Engineer: The target is a nucleotidyltransferase from Ignavibacterium album: MKIDKEYILKFLRHNKNFLRKEFGVTEISLFGSFARGEETEDSDIDLFVDMPPDLHKLLSLIEFLENNLKRKIDIVRNREYLKQRLVRRIQEEKISA

The starting design is an 86-residue minibinder: MSLSEELQENMVYDIVDIVMESLREELAKRLKIEGEKSKIMEKGLEDFAKEATKKARYLFDNGYSLRKIVRNIEKIQERYADESFN

Modelled complex:
Amino acid sequence: MKIDKEYILKFLRHNKNFLRKEFGVTEISLFGSFARGEETEDSDIDLFVDMPPDLHKLLSLIEFLENNLKRKIDIVRNREYLKQRLVRRIQEEKISA
Amino acid sequence: MSLSEELQENMVYDIVDIVMESLREELAKRLKIEGEKSKIMEKGLEDFAKEATKKARYLFDNGYSLRKIVRNIEKIQERYADESFN
Repeated sequence: MKIDKEYILKFLRHNKNFLRKEFGVTEISLFGSFARGEETEDSDIDLFVDMPPDLHKLLSLIEFLENNLKRKIDIVRNREYLKQRLVRRIQEEKISA
Repeated sequence: MSLSEELQENMVYDIVDIVMESLREELAKRLKIEGEKSKIMEKGLEDFAKEATKKARYLFDNGYSLRKIVRNIEKIQERYADESFN
């Protein structure tokens, strides 16, 4: 199955209440190559996520997304002390679900 | 550094920071009884962060699953909690 940014965003938007209830996700955005439309067959899905600092919920979220989207998931949790260059890049590219 | 490498490094720090804050809370509870142990606690947390970061980087670089990496960092946390200030 070919996955692009519109497929990913539709999936995230459709599951928004589930993501909030099960993992505490209050905001989730796509960034990186998928957001720019530059993905390859090997591209990871890069997500910027507002959620609590809970490792077990973070692991479960990643597993859920990988099982459903069939791609490696990279998560940046919105938090203090992120490198400013990374924050700037995410804010410039992100597409909110 | 590529975006992929930067995102891996970010995940290393997120894991270590979350576990370190749990360790800090545990140690702060113990130190409430004895004054002047705040510097000892901070030294222990710095040592934990250094060891845990090195371990997480190694495990990521060698293809270990995220779940196994978290388990390994939690084991380091347990050792520091058991041995600190004893």

How does it sit on the target?

Analyst: Every structure and binding effect here is predicted, not measured. The binder uses helices 1 and 3. On helix 1, Leu3 rests on target Arg89, Glu6 on target Leu86, and Leu7 on target Phe31, Asp46 and Asp74. Binder Asn10 lies against target Val76 and Leu86 and hydrogen-bonds to Arg79, while binder Asp14 forms salt bridges with target Arg77 and Arg79. Binder Met11, Ile15 and Ile18 cover a hydrophobic patch of target Pro53, Leu55 and Leu58. On helix 3, Leu66, Arg67 and Val70 gather around target Leu59, and Arg67 pairs with target Glu63.

Engineer: If the binder carried Ile18Thr, would its binding get stronger?

Analyst: No, predicted binding stays about the same, so the starting design remains the parent, our best so far. Threonine is smaller and more polar than isoleucine but similarly branched, and it still meets target Pro53 and Leu55.

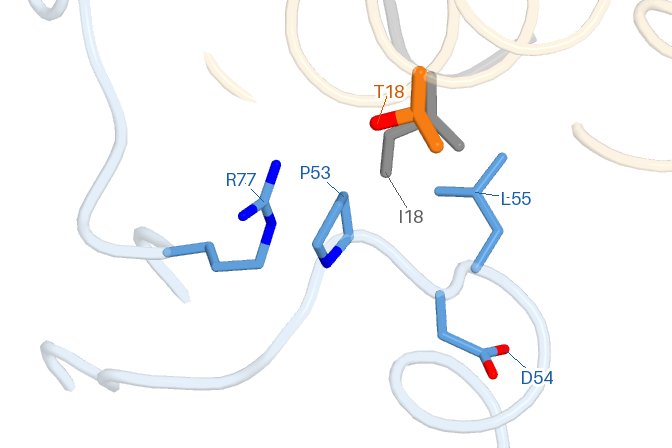
Binder Ile18Thr, with the old side chain gray, the new one orange, and target Pro53, Asp54, Leu55 and Arg77 blue. Only one of the repeated predictions is pictured each time, with dashes for its possible hydrogen bonds; the text follows the consensus of the predictions, so the two can differ.

Engineer: Is Ile18Phe predicted to strengthen or weaken binding?

Analyst: To weaken it greatly. The ring keeps target Pro53 and Leu55 and reaches Asp54, but binder Asp14 stops packing against target Arg77. The extra bulk may disturb the neighbouring interface.

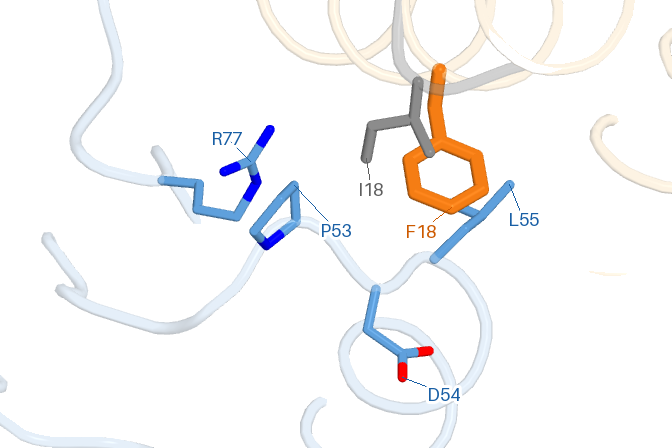
Binder Ile18Phe with target Pro53, Asp54, Leu55 and Arg77.

Engineer: Does Leu3Lys+Glu6Asp+Leu66Ile+Arg67Glu outperform the parent at binding?

Analyst: No, it is predicted to underperform by a wide margin. Lys3 leaves target Arg89 to pair with Asp74, close to the target's like-charged Lys72. Asp6 trades target Leu86 for salt bridges with Lys83 and Arg85. Ile66 keeps target Leu59, but Glu67 loses both Leu59 and Glu63. Reversing that charge plausibly hurts, though no substitution is isolated here.

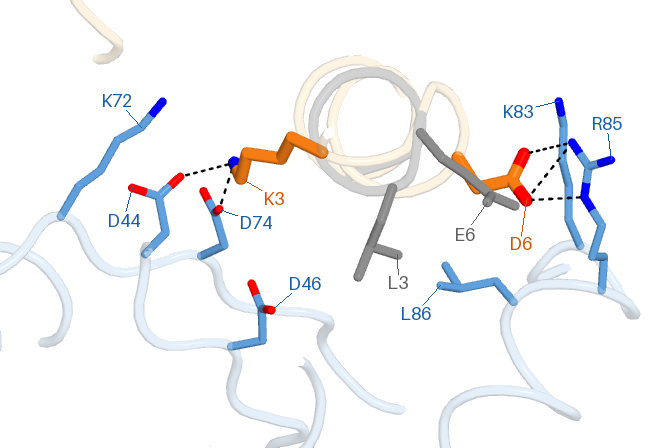
Binder Leu3Lys+Glu6Asp with target Lys72, Asp74, Lys83, Arg85 and Leu86.

Engineer: Would Glu36Lys bind less well than the parent?

Analyst: No, it is predicted to bind better, and becomes the parent. Binder position 36 lies in a loop, where neither side chain makes lasting contact with the target, so the contacts don't explain the gain.

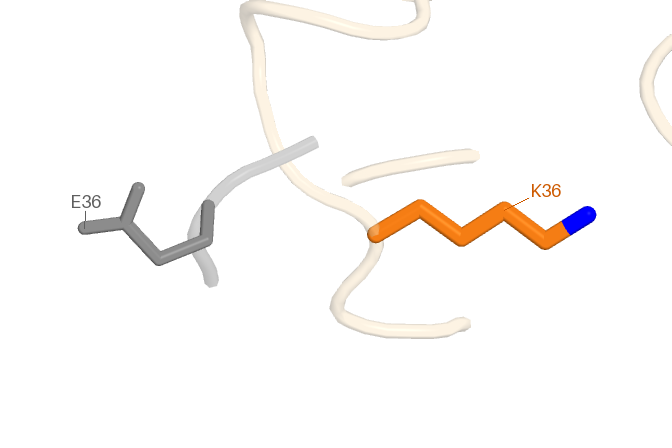
Binder Glu36Lys, with the old binder laid onto the new pose and no target residue near enough to draw.

Engineer: If this parent carried Met1Tyr+Glu6Asp+Met11Phe+Val19Leu, would binding get stronger?

Analyst: No, it is expected to stay about the same, and the parent stands. Tyr1 hydrogen-bonds to target Lys83, Phe11 reaches target Ile62 as well as Leu58, and Leu19 settles onto target Leu55. Binder Glu6 pairs with target Arg85 and Arg89 in this parent, whereas Asp6 takes Lys83 and Arg85. The added contacts bring no clear net benefit.

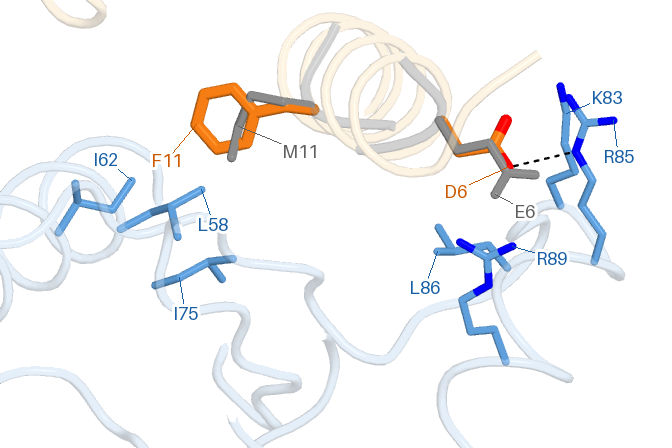
Binder Glu6Asp+Met11Phe with target Leu58, Ile62, Lys83, Arg85 and Arg89.

Engineer: Is Met1Gln predicted to strengthen or weaken binding?

Analyst: Neither; predicted binding is about level. Methionine only grazes target Arg89, and glutamine only grazes target Lys83 and Arg85, suggesting that this end of the binder contributes little.

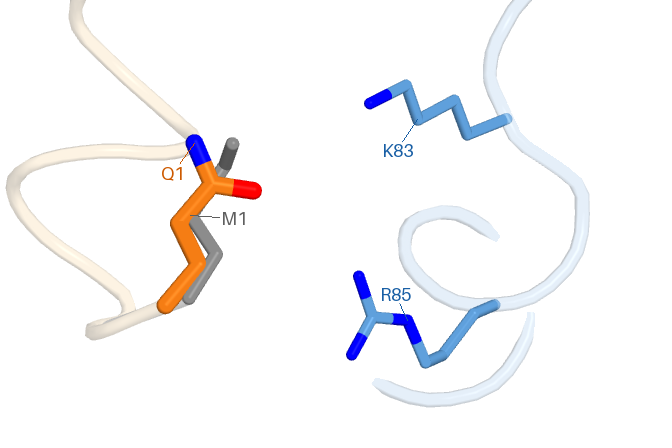
Binder Met1Gln with target Lys83 and Arg85.

Engineer: Does Leu3Arg+Asn10Val+Ile15Val+Ile18Thr outperform the parent?

Analyst: No, it underperforms in the predictions. Arg3 puts a positive charge beside target Arg89. Val10 keeps target Val76 and Leu86 but loses the hydrogen bonds to Arg79. Val15 and Thr18 retain their hydrophobic partners, and Thr18 adds a hydrogen bond to target Arg77. Repulsion and the lost bonds are likely costs, but they can't be separated.

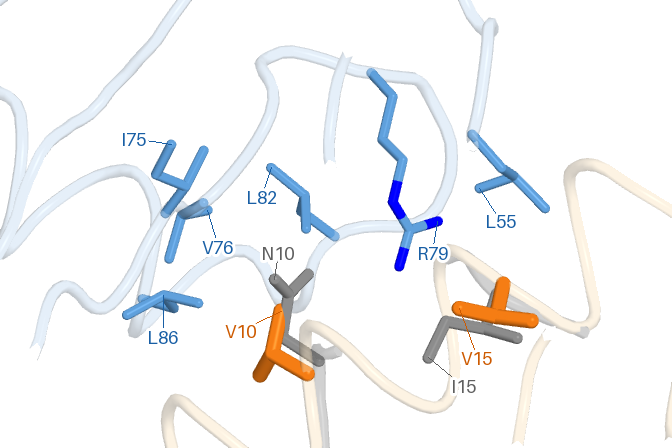
Binder Asn10Val+Ile15Val with target Leu55, Val76, Arg79 and Leu86.

Engineer: Would Met1Gln+Tyr13Leu+Met20Arg+Ser22Lys bind less well than the parent?

Analyst: No, it is modelled to bind about as well, and isn't kept. Binder positions 1 and 13 merely brush the target before and after, while 20 and 22 have no stable partner on it, which probably explains the tolerance.

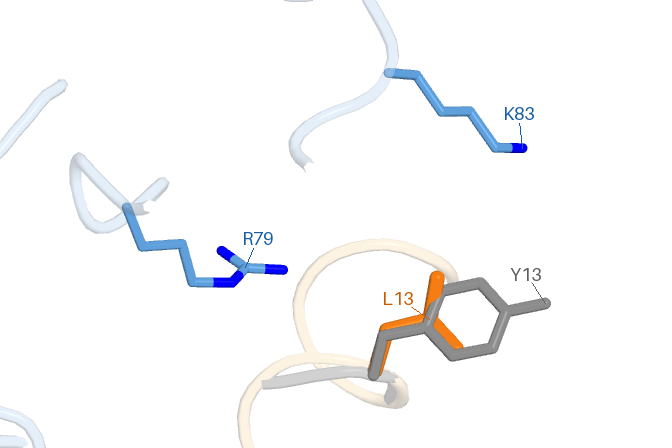
Binder Tyr13Leu with target Arg79 and Lys83.

Engineer: If the binder carried Leu7Glu, would binding get stronger?

Analyst: No, it is predicted to weaken sharply instead. Glutamate still lies against target Phe31, but brings a negative charge near target Asp46 and Asp74. Leucine offers the ring a hydrophobic surface with no such charge, so repulsion is a likely cause.

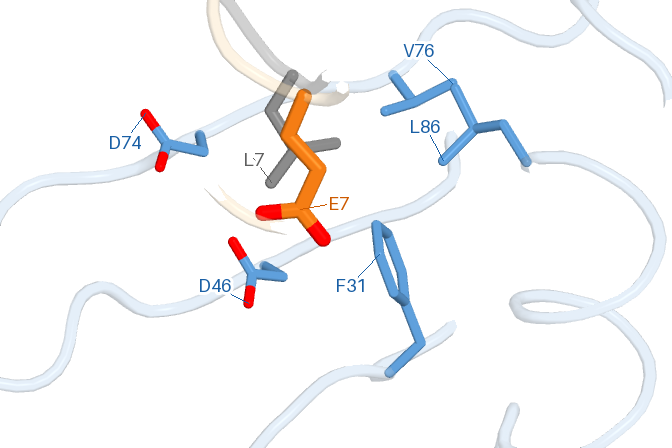
Binder Leu7Glu with target Phe31, Asp46, Asp74, Val76 and Leu86.

Engineer: Is Leu7Val+Tyr13Gln+Leu66Val+Arg67Leu predicted to strengthen or weaken binding?

Analyst: To weaken it greatly. Val7 keeps target Phe31 and Asp74 and adds Val76, Val66 adds target Ile62, and Gln13 stays peripheral. The clearest loss is at binder position 67, where leucine gives up the salt bridge to target Glu63 and hardly reaches Leu59. That may matter, although the shorter valines could also fit less well.

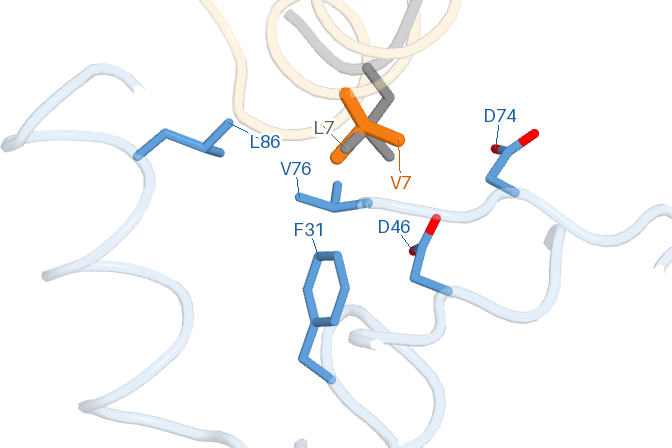
Binder Leu7Val with target Phe31, Asp46, Asp74, Val76 and Leu86.

Engineer: Does Tyr13Asp+Asp17Glu+Val19Leu+Leu66Lys outperform the parent?

Analyst: Yes, it is predicted to outperform, and all four substitutions carry forward. Asp13 forms a salt bridge with target Lys83, and the longer Glu17 forms one with target Arg79. Leu19 rests on target Leu55, which valine scarcely reached. Lys66 lies across target Leu59 and Ile62, presumably using its hydrocarbon stem. Binder Asn10 also gains a hydrogen bond to the backbone of target Ile75, and Arg67 one to target Ser60. Matched charges and fuller packing may both help, but the credit belongs to the set.

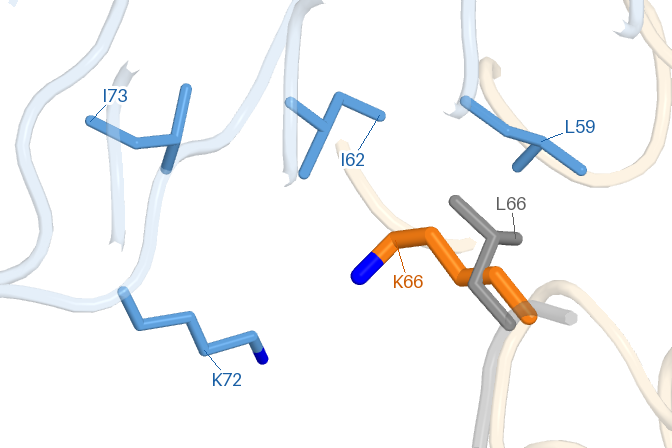
Binder Leu66Lys with target Leu59, Ile62, Lys72 and Ile73.

Engineer: Would Leu7Val+Asp13Thr+Glu17Gln+Arg67Met bind less well than this parent?

Analyst: Yes, less well, by prediction. Neutral side chains at binder positions 13, 17 and 67 remove the salt bridges to target Lys83, Arg79 and Glu63. Val7 again adds target Val76, and binder Lys66 leaves target Leu59 and pairs with Asp74. These new contacts apparently fail to compensate.

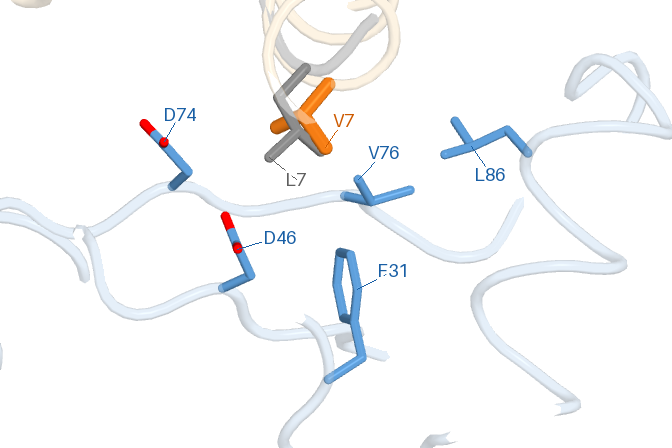
Binder Leu7Val beside target Phe31, Asp46, Asp74, Val76 and Leu86.

Engineer: If the binder carried Ser2Asp+Leu3Tyr+Glu6Trp+Leu7Arg, would binding get stronger?

Analyst: No, it is computed to weaken. Asp2 finds no lasting partner, Tyr3 spreads over target Phe31, Gly32, Leu86 and Glu93, and Arg7 pairs with target Asp44, Asp46 and Asp74. However, binder position 7 no longer covers Phe31, and Trp6 exchanges the salt bridges to target Arg85 and Arg89 for contact with Leu86. Those losses may outweigh the attractive new pairings.

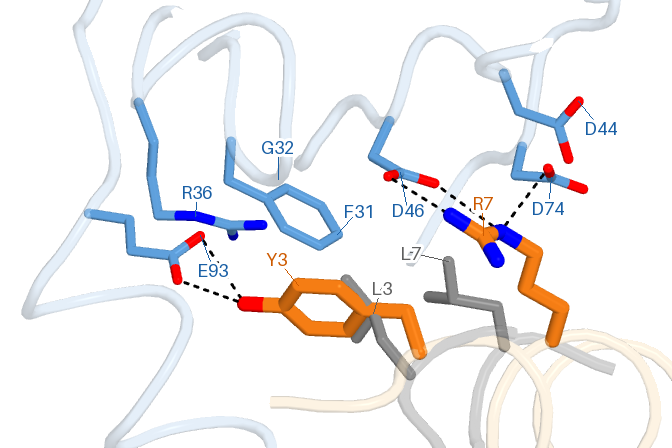
Binder Leu3Tyr+Leu7Arg with target Phe31, Gly32, Asp44, Asp46, Asp74 and Glu93.

Engineer: Is Gln77Tyr predicted to strengthen or weaken binding?

Analyst: Neither; the prediction is about the same. Neither side chain at this helix 3 position holds onto the target. Elsewhere, binder Glu74 gains a hydrogen bond to target His56, while Lys66 loses target Leu59 and Arg67 loses target Ser60, with no evident net effect.

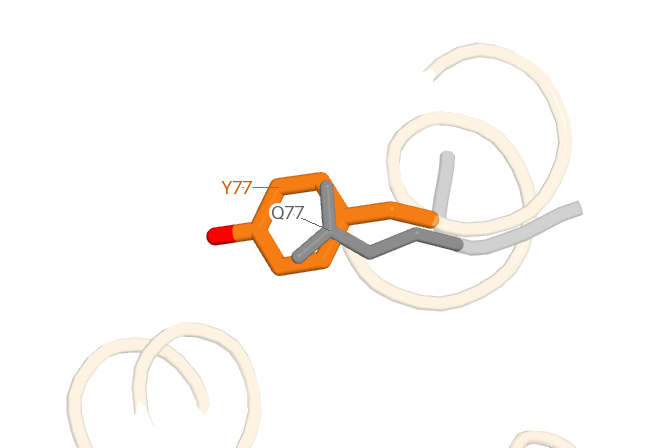
Binder Gln77Tyr, with no target residue near enough to draw.

Engineer: Does Ile18Val outperform the parent?

Analyst: No, they are predicted to perform alike, so the parent stays. Valine keeps target Pro53 and Leu55. Together with threonine and phenylalanine, this suggests a site that accepts compact, branched side chains but not a large ring.

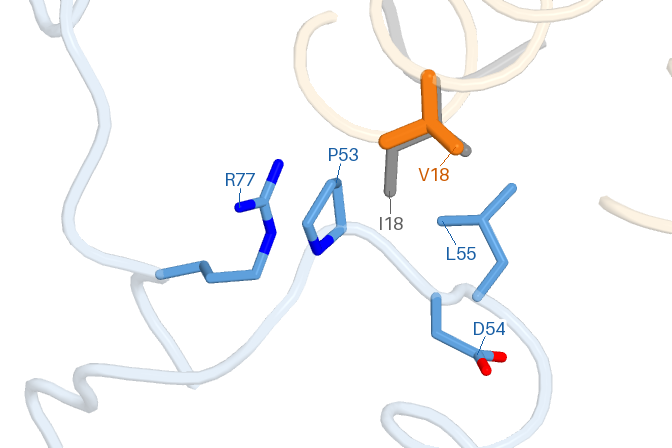
Binder Ile18Val with target Pro53, Asp54, Leu55 and Arg77.

Engineer: Would Leu3Glu+Glu6Thr+Leu19Met+Lys66Leu bind less well than the parent?

Analyst: Yes, it is expected to bind less well. Glu3 pairs with target Arg36 and Arg89 but sits near the like-charged Asp46. Thr6 loses the salt bridges to target Arg85 and Arg89, Met19 keeps target Leu55, and Leu66 loses target Ile62. Target Lys83 also switches from binder Asp13 to Glu9. Several of these changes could share the cost.

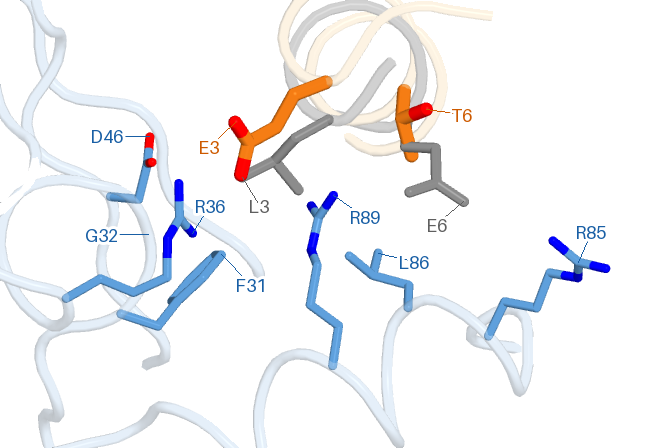
Binder Leu3Glu+Glu6Thr with target Arg36, Asp46, Arg85, Leu86 and Arg89.

Engineer: Which design is best overall?

Analyst: The one carrying Tyr13Asp+Asp17Glu+Val19Leu+Glu36Lys+Leu66Lys. It is predicted to bind better than the start, with a confidently modelled interface. Its sequence is: MSLSEELQENMVDDIVEILMESLREELAKRLKIEGKKSKIMEKGLEDFAKEATKKARYLFDNGYSKRKIVRNIEKIQERYADESFN

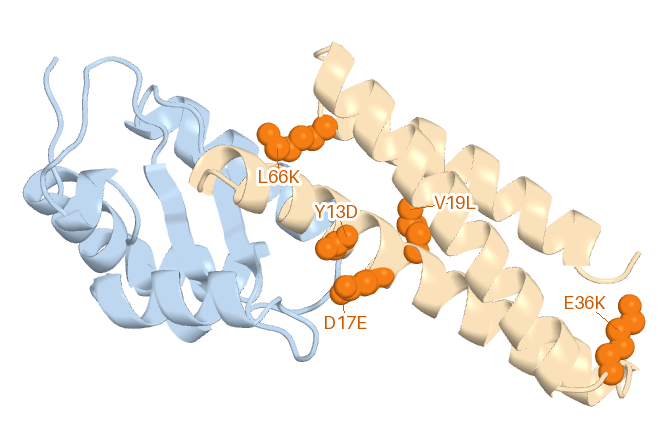
The whole final complex, with the target pale blue, the binder pale orange, and side chains that differ from the start as orange spheres.

Engineer: What does this target want from a binder?

Analyst: The predictions favor acidic side chains at binder positions 6, 13, 14 and 17, facing target Arg77, Arg79, Lys83, Arg85 and Arg89, with binder Asn10 supplying hydrogen bonds among them. They favor leucine at 3 against target Arg89 and at 7 against target Phe31, and aliphatic side chains at 15, 18 and 19 around target Leu55, though threonine also serves at 18. On helix 3, Lys66, Arg67 and Val70 cover target Leu59, with the arginine pairing with target Glu63. Binder Lys36 is favored for reasons the contacts don't reveal.

The clearest things to avoid are glutamate at binder position 7 and phenylalanine at 18, each a large predicted loss alone. Designs that give up Asn10, Arg67, the acid at 6, or leucine at 3 or 7 also fare worse, though that evidence comes mostly from combined substitutions.